# Editing an antibody against the glucoamylase CBM20 domain

Target, the CBM20 domain of Aspergillus oryzae glucoamylase: CQVPTTVSVTFAVKATTVYGESIKIVGSISQLGSWNPSSATALNADSYTTDNPLWTGTINLPAGQSFEYKFIRVQNGAVTWESDPNRKYTVPSTCGVKSAVQSDVWR

Starting antibody Fv: VH: QVQLVQSGAEVKKPGASVKVSCKASGYDLEVNRHNWVRQAPGQGLEWMGWIFQVLGLTNYAQKVQGRVTMTADTSTSTAYMDLRSLRSDDTAVYYCARSGDMTVAHAMAVWGQGTTVTVSS VL: DIVMTQTPLSLSVTPGQPASISCKSSQSLVFFGGYNSLYWYLQKPGQPPQLLIYKISNRFSGVPDRFSGSGSGTDFTLKISRVEAEDVGIYYCMQQQVRSRTFGQGTKVEIK

Backbone model:
């Protein structure tokens, strides 16, 4: 039984937004923009409803990688960071585990 | 190697239903969006909906709302599109396509080979 | 629904010459950081569609640099700087908004 080299991680965050706003993920690793909001990765709102304001996105990350992240809300270039502290995540490094979901709520 | 392989061609009569399968390999089916797109003979592409299995969510195009059910079976890594109350204008090639990858702006980047469904009297 | 209109619907090109395909939307498209986007697909004869361009101007992996996308608002363009035999097929633009996805009617590109 092999530990995969990469894992498909789905980030799912509930964040109420208005028209013109978007949610991005930014974090300590290069795949998440190395804390630079200009390099942050966009989540999509295809699952968003008023009762379930869900933003999602999937990205392949190295198994066992640890990092910190936050969500940002962007409108017309203006960036609002979610509150402290930074979120922490470690990508699974488990035999046969090829995917994971990280579920969050905007704070 | 990421791949989507679809079930074979179907011939149906009006009023019947059809269930097209789309088997995923090289990734976990449930963690991405799986879209269904159809193409009538000599016509363009028409998006029908998607399923996002791990979150238990579906979204159907208005034109097929009420006649379509999209499901997935994680144990066989297979997505399904069930279209009911078939009409002759449902004759088309039906494609499945994976989306949701942030690195390509959530594009439908992986497509199945297509399944021809013919609805005729 | 947002209607995507492509022009021309058919294009016959001498090998090595440029080609340009226009895609116009019925409403101004506003793209907020990449959660909604404009895409280009190529459907070669007998094949499923394949992704060429995402987020208006980004080439998908393996797409030659002779393909380029541009545009904003209602007007979007795909250009092929030097058309080759392998570029034959039907090109589709597609817009993606929240719960809205529509394709243009397609542009058939042929070699003279």
């Amino acid at each position: 039984c092999q530990v995969p080299t990469t894992v498909s991680v789905t980030f799912a965050v509930k964040a109420t937004t208005v028209y013109g706003e978007s949610i991005k993920i930014v974090g300590s690793i290069s795949q998440l923009g190395s804390w630079n909001p200009s390099s942050a990765t966009a989540l999509n709102a295809d699952s968003y409803t008023t009762d379930n304001p869900l933003w999602t996105g999937t990205i392949n990350l190295p198994a066992g990688q640890s990092f910190e992240y936050k969500f940002i809300r962007v409108q017309n270039g203006a960036v609002t960071w979610e509150s402290d502290p930074n979120r922490k995540y470690t990508v699974p490094s488990t035999c046969g585990v090829k995917s994971a979901v990280q579920s969050d709520v905007w704070r | 190697q990421v791949q989507l392989v679809q079930s074979g061609a179907e011939v149906k009569k009006p009023g019947a239903s059809v269930k097209v399968s789309c088997k995923a390999s090289g990734y976990d089916l449930e963690v991405n969006r799986h879209n269904w797109v159809r193409q009538a003979p000599g016509q363009g592409l028409e998006w029908m909906g998607w399923i996002f299995q791990v979150l238990g969510l579906t979204n159907y195009a208005q034109k097929v709302q009420g006649r379509v059910t999209m499901t997935a079976d994680t144990s066989t890594s297979t997505a399904y599109m069930d279209l009911r109350s078939l009409r002759s204008d449902d004759t088309a090639v039906y494609y499945c396509a994976r989306s949701g990858d942030m690195t390509v702006a959530h594009a439908m980047a992986v497509w199945g080979q297509g399944t021809t469904v013919t609805v005729s009297s | 629904d947002i209607v995507m209109t492509q022009t021309p619907l058919s294009l016959s090109v001498t090998p090595g010459q440029p080609a340009s395909i226009s895609c116009k939307s019925s409403q101004s498209l506003v793209f907020f950081g990449g959660y909604n986007s404009l895409y280009w697909y190529l459907q070669k004869p007998g094949q499923p569609p394949q992704l060429l361009i995402y987020k208006i101007s980004n080439r998908f992996s393996g797409v030659p640099d002779r393909f380029s996308g541009s545009g904003s608002g209602t007007d979007f363009t795909l250009k092929i700087s030097r058309v080759e035999a392998e570029d034959v097929g039907i090109y589709y633009c597609m817009q993606q908004q929240v719960r809205s996805r529509t394709f243009g009617q397609g542009t058939k590109v042929e070699i003279k």

The site covers the target's Leu54–Asn60 strand, its Thr41–Ser47 loop, and patches around Thr10, Tyr19 and Ser99. Binder residues are marked VH or VL, and numbering is sequential along each chain. All structures and binding effects here are predictions, not measurements.

## 1. VH M102F

VH Met102, in CDR-H3, lies against target Ile25, Thr41 and Gly57–Ile59, and pairs backbones with Thr58. How does the M102F variant stack up against the running best, here the starting design?

Behind it, in predicted binding. Phenylalanine holds no lasting contact, and the binder shifts. A rigid ring probably fits poorly where flexible methionine settles.

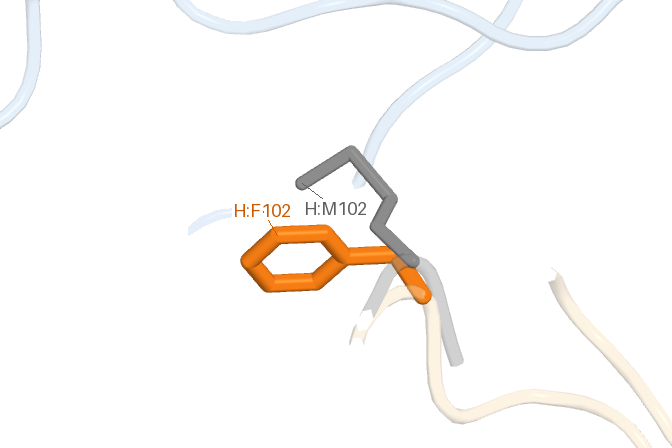
VH M102F, with the old side chain gray and the new orange; target residues, blue elsewhere, are too distant to draw. Dashes in these pictures mark polar contacts in a single prediction; the text goes by what most predictions agree on, which may be fewer bonds.

## 2. VH D101E

VH Asp101 only grazes target Thr58. What happens to binding if we go with D101E?

It is predicted to improve, and the edit is kept. Glutamate rests against Thr58, plausibly because its extra methylene supplies the reach.

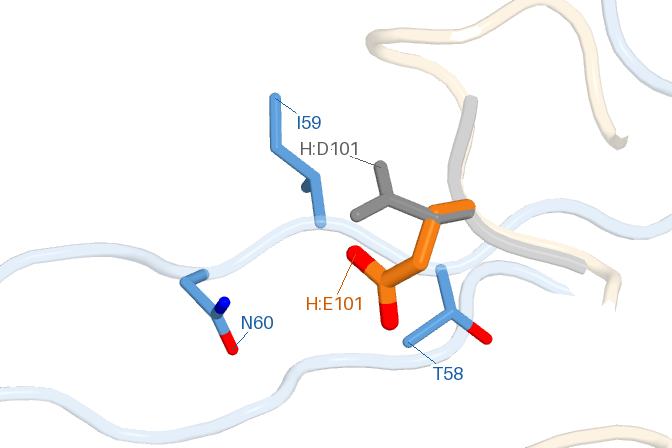
VH D101E beside target Thr58, Ile59 and Asn60.

## 3. VL V30L

The backbone of VL Val30, in CDR-L1, hydrogen-bonds to target Tyr19. Is binding better after V30L, or not?

Not better; it is modelled as about unchanged, so valine stays. Leucine loses that bond and skims target Gly20, while VL Phe32 gains contact with target Ala45 and Trp55, perhaps compensating.

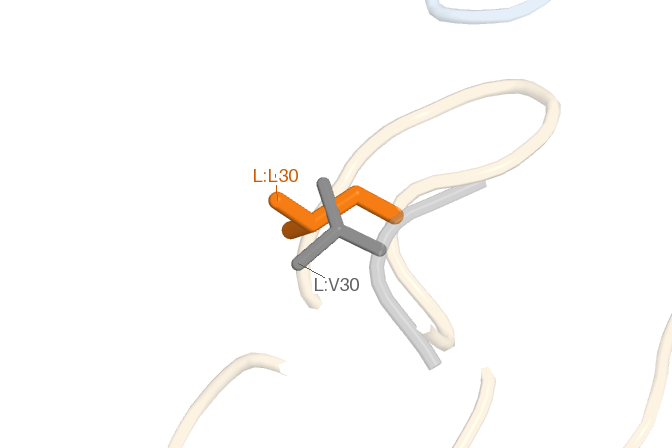
VL V30L, with no target residue near enough to draw.

## 4. VL G33L/Y35N

In the running best, neither VL Gly33 nor VL Tyr35 touches the target consistently. Does G33L/Y35N reduce affinity?

No, predicted affinity seems steady, and neither edit is kept. The leucine backbone bonds to target Ser22, and asparagine meets target Ala42, apparently with no net benefit.

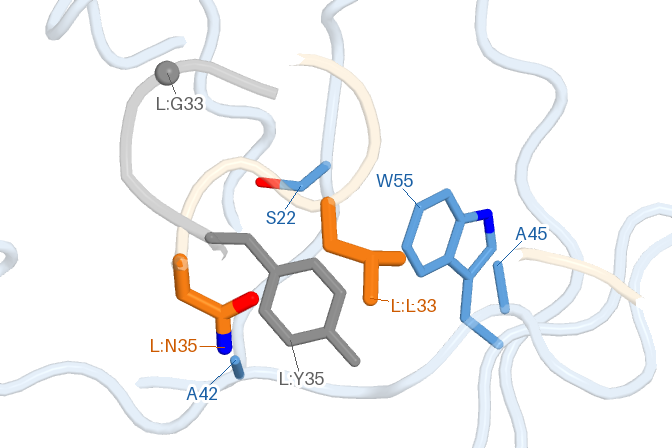
VL G33L/Y35N with target Ser22, Ala42, Ala45 and Trp55.

## 5. VH N59K

VH Asn59, in CDR-H2, brushes target Asp46. How does N59K compare with the running best on binding?

It is predicted to come out ahead and carries forward. Lysine makes no stable contact, so direct contacts do not explain the gain. Longer-range attraction to the negative Asp46 might.

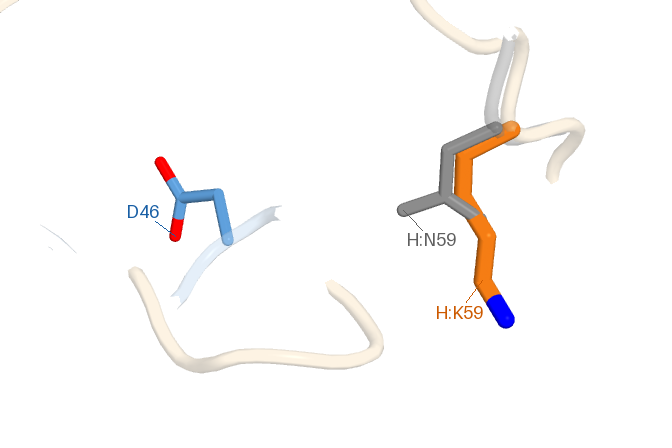
VH N59K near target Asp46.

## 6. VH V54L/M102Y

VH Val54 touches target Val101, while VH Met102 nestles among target Phe11, Thr41 and Gly57–Ile59. What happens to binding with V54L/M102Y?

Predicted binding gets far weaker, and both edits are dropped. Leucine still reaches Val101, but tyrosine touches only Thr58, without the backbone bond, and the binder moves. Step 1 makes the ring the likelier cause, though leucine may contribute.

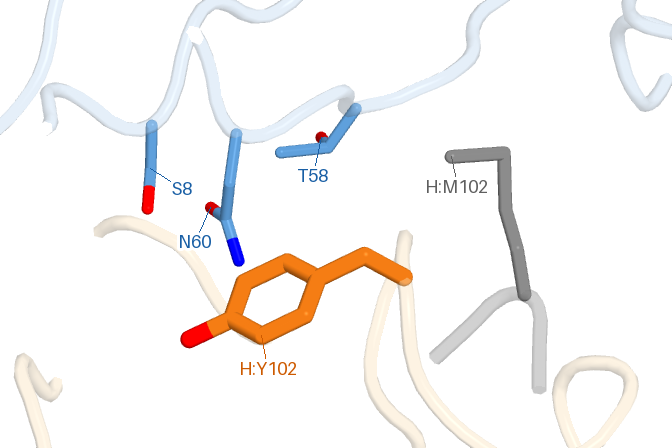
VH M102Y with target Ser8, Thr58 and Asn60.

## 7. VH E101N / VL G33R

VH Glu101 rests on target Thr58, and VL Gly33 skims target Gly20–Ser22. Is binding better after E101N/G33R, or not?

It is computed to be worse, so neither edit stays. Asparagine hydrogen-bonds to target Asn44 and Thr58, and arginine reaches target Tyr48 and Trp55. However, the binder repositions, and CDR-H1 loses its bonds to target Thr10 and Ser99. Either edit could be responsible.

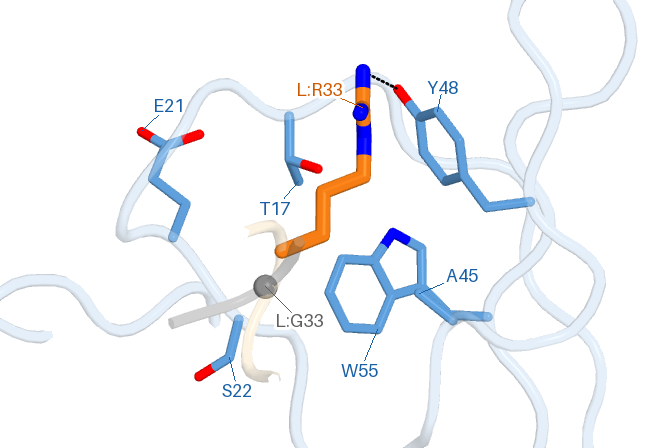
VL G33R with target Glu21, Ser22, Tyr48 and Trp55.

## 8. VH T103V

VH Thr103 sits against target Ile59. Does T103V reduce affinity?

Yes, predicted affinity seems to decrease, and threonine stays. Valine loses Ile59 as the binder shifts. The side chains are similar in size, so the hydroxyl may help CDR-H3 hold its shape.

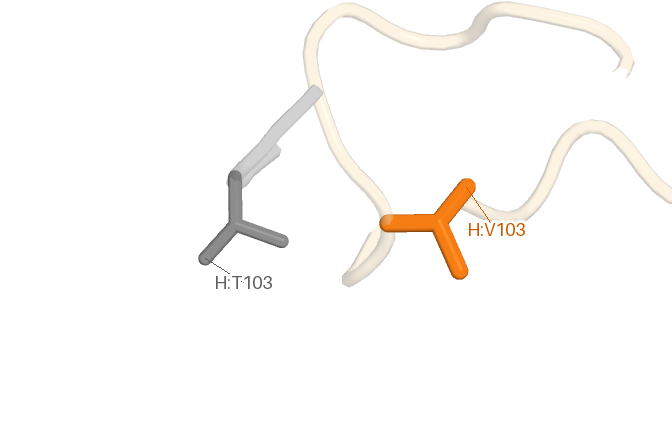
VH T103V, with no target residue within drawing distance.

## 9. VH H106L

VH His106, in CDR-H3, lies on target Leu43 and Asn44, hydrogen-bonding to Asn44 and the Ala42 backbone. How does H106L stack up against the running best?

Roughly level in modelled binding, so histidine remains. The binder resettles with leucine against target Asn44 and Asp46. Fresh contacts, here and elsewhere, may offset the lost bonds.

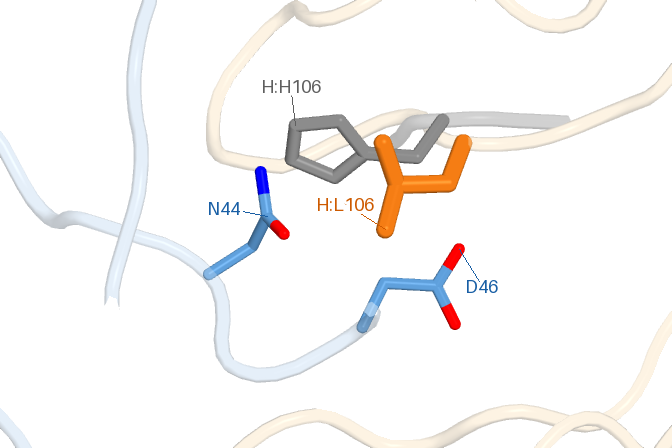
VH H106L beside target Asn44 and Asp46.

## 10. VH H106Y

VH His106 still holds the target's Ala42–Asn44 stretch. What happens if we go with H106Y instead?

Binding is expected to weaken, and the edit is discarded. Tyrosine keeps the Ala42 bond and touches target Asn44 and Gly57, but loses the Asn44 bond and Leu43 contact. Leucine loses those too without penalty, so tyrosine's bulk is the likelier problem.

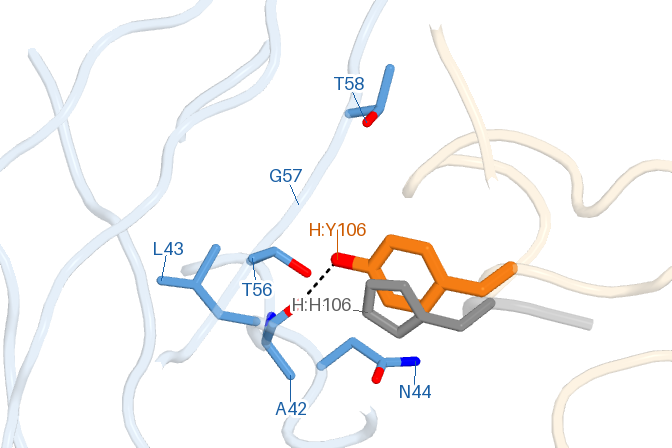
VH H106Y with target Ala42–Asn44 and Thr56–Thr58.

## 11. VH F52T

VH Phe52, in CDR-H2, leans on target Thr56. Is binding better after F52T, or not?

No, it is predicted to be worse, so phenylalanine stays. Threonine finds no regular partner, and the binder shifts. It is probably too short to cover the surface that the ring does.

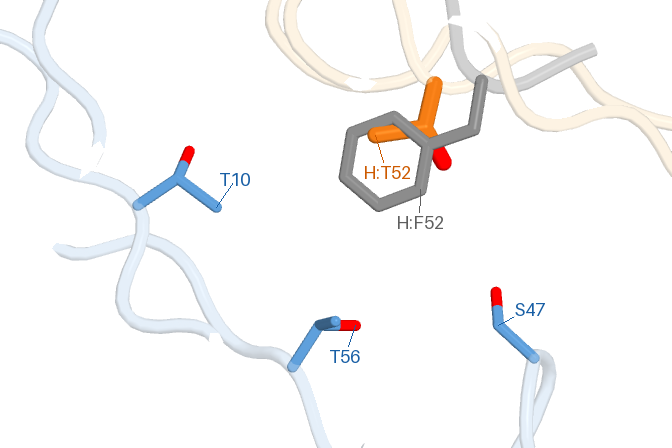
VH F52T with target Thr10, Ser47 and Thr56.

## 12. VH Q53A / VL G33E

VH Gln53 has no persistent target contact, and VL Gly33 only brushes target Gly20–Ser22. Does Q53A/G33E reduce affinity?

No, computed affinity seems to increase slightly, and both edits are kept. Alanine stays clear of the target. Glutamate forms a salt bridge with target Lys24, touches Ala42 and bonds through its backbone to Ser22. Charge pairing is a plausible reason, but neither edit is tested alone.

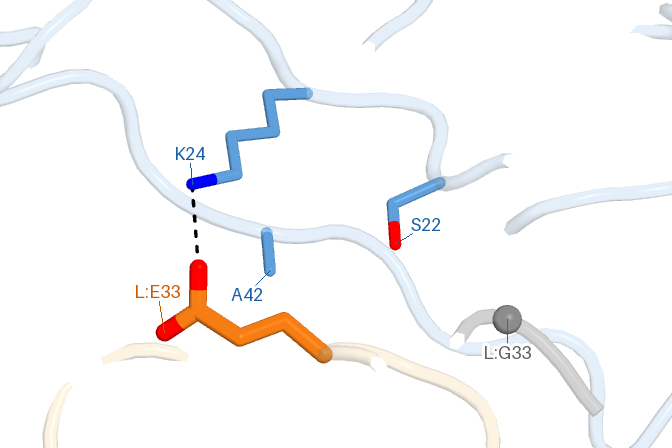
VL G33E with target Ser22, Lys24 and Ala42.

## 13. VH H106Y / VL V30L

VH His106 bonds to target Ala42 and Asn44, while VL Val30 now just grazes target Tyr19. Where does H106Y/V30L stand against the running best?

Far behind it in predicted binding, so both edits are dropped. Tyrosine sits as in step 10, leucine meets Tyr19, and VH Arg33 loses its salt bridge to target Asp46. The earlier single edits point toward tyrosine, though they do not explain the larger drop.

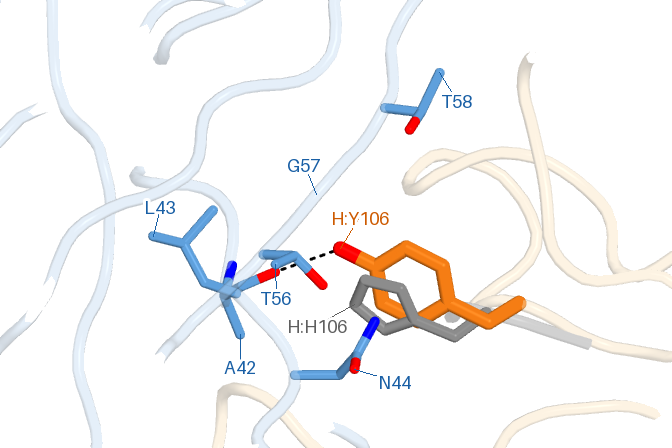
VH H106Y in the paired variant, with target Ala42–Asn44 and Thr56–Thr58.

## 14. VH Y27L/L55N

VH Tyr27 lightly touches target Lys98, and VH Leu55 skims target Leu54 and Thr56. What happens to binding with Y27L/L55N?

Nothing much, by prediction, and neither edit is adopted. The new leucine meets target Ser8, while asparagine grazes Leu54. Both positions appear peripheral, which may explain their tolerance.

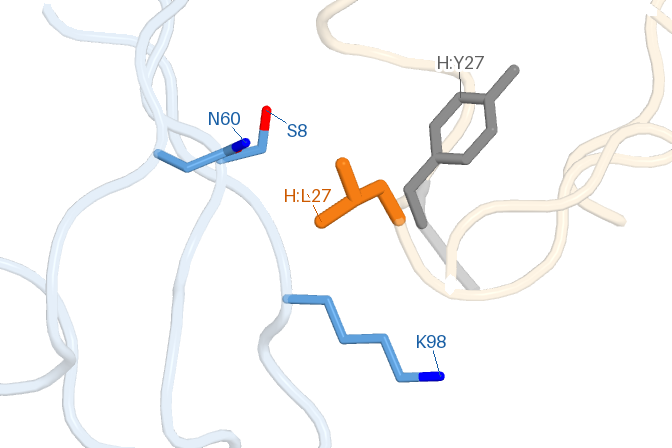
VH Y27L with target Ser8, Asn60 and Lys98.

## 15. VH M102N

VH Met102 contacts target Ile25, Thr41, Leu43 and Gly57–Ile59, with its backbone bonded to Thr58. Is binding better after M102N, or not?

Not better; it is predicted to be about the same, and methionine stays. Asparagine keeps none of those contacts reliably, so they do not explain the result. This position may be more sensitive to added bulk than to lost packing.

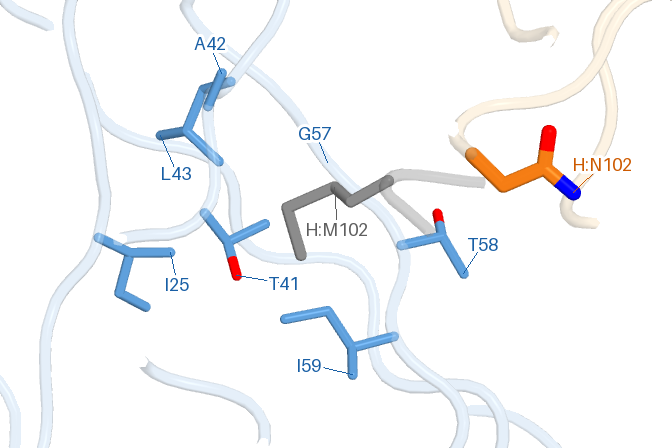
VH M102N with target Ile25, Thr41–Leu43 and Gly57–Ile59.

## What this target wants

The best design comes from step 12. It carries VH Q53A/N59K/D101E and VL G33E, and is predicted to bind far better than the start, with a confidently modelled interface.

Its sequence: VH: QVQLVQSGAEVKKPGASVKVSCKASGYDLEVNRHNWVRQAPGQGLEWMGWIFAVLGLTKYAQKVQGRVTMTADTSTSTAYMDLRSLRSDDTAVYYCARSGEMTVAHAMAVWGQGTTVTVSS VL: DIVMTQTPLSLSVTPGQPASISCKSSQSLVFFEGYNSLYWYLQKPGQPPQLLIYKISNRFSGVPDRFSGSGSGTDFTLKISRVEAEDVGIYYCMQQQVRSRTFGQGTKVEIK

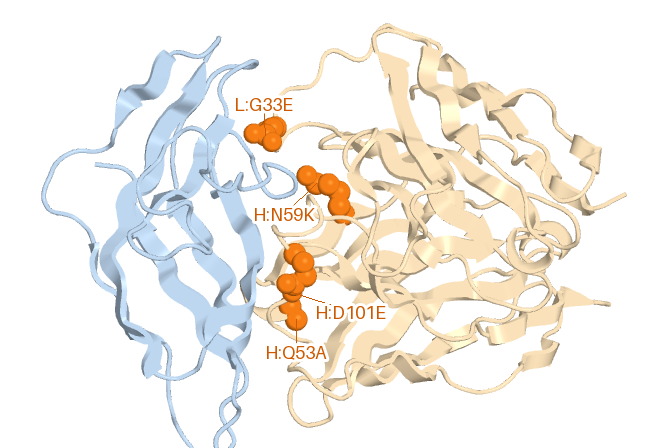
The final complex, with the target pale blue, the binder pale orange and the edited side chains as orange spheres.

The predictions favor CDR-H3 lying along target Thr58 and Ile59, with backbone bonds from VH Gly100 and Met102. On VH they prefer glutamate's reach at 101, threonine at 103 and an aromatic ring at 52. Methionine suits VH 102 and histidine VH 106, although asparagine and leucine, respectively, do about as well.

They also favor complementary charge. VH Arg33, VH Lys59 and VL Arg101 gather around target Asp46 and, with less certain benefit, VL Glu33 pairs with target Lys24.

They argue against large aromatic rings at VH 102 or 106, shrinking VH Phe52, and removing the hydroxyl of VH Thr103.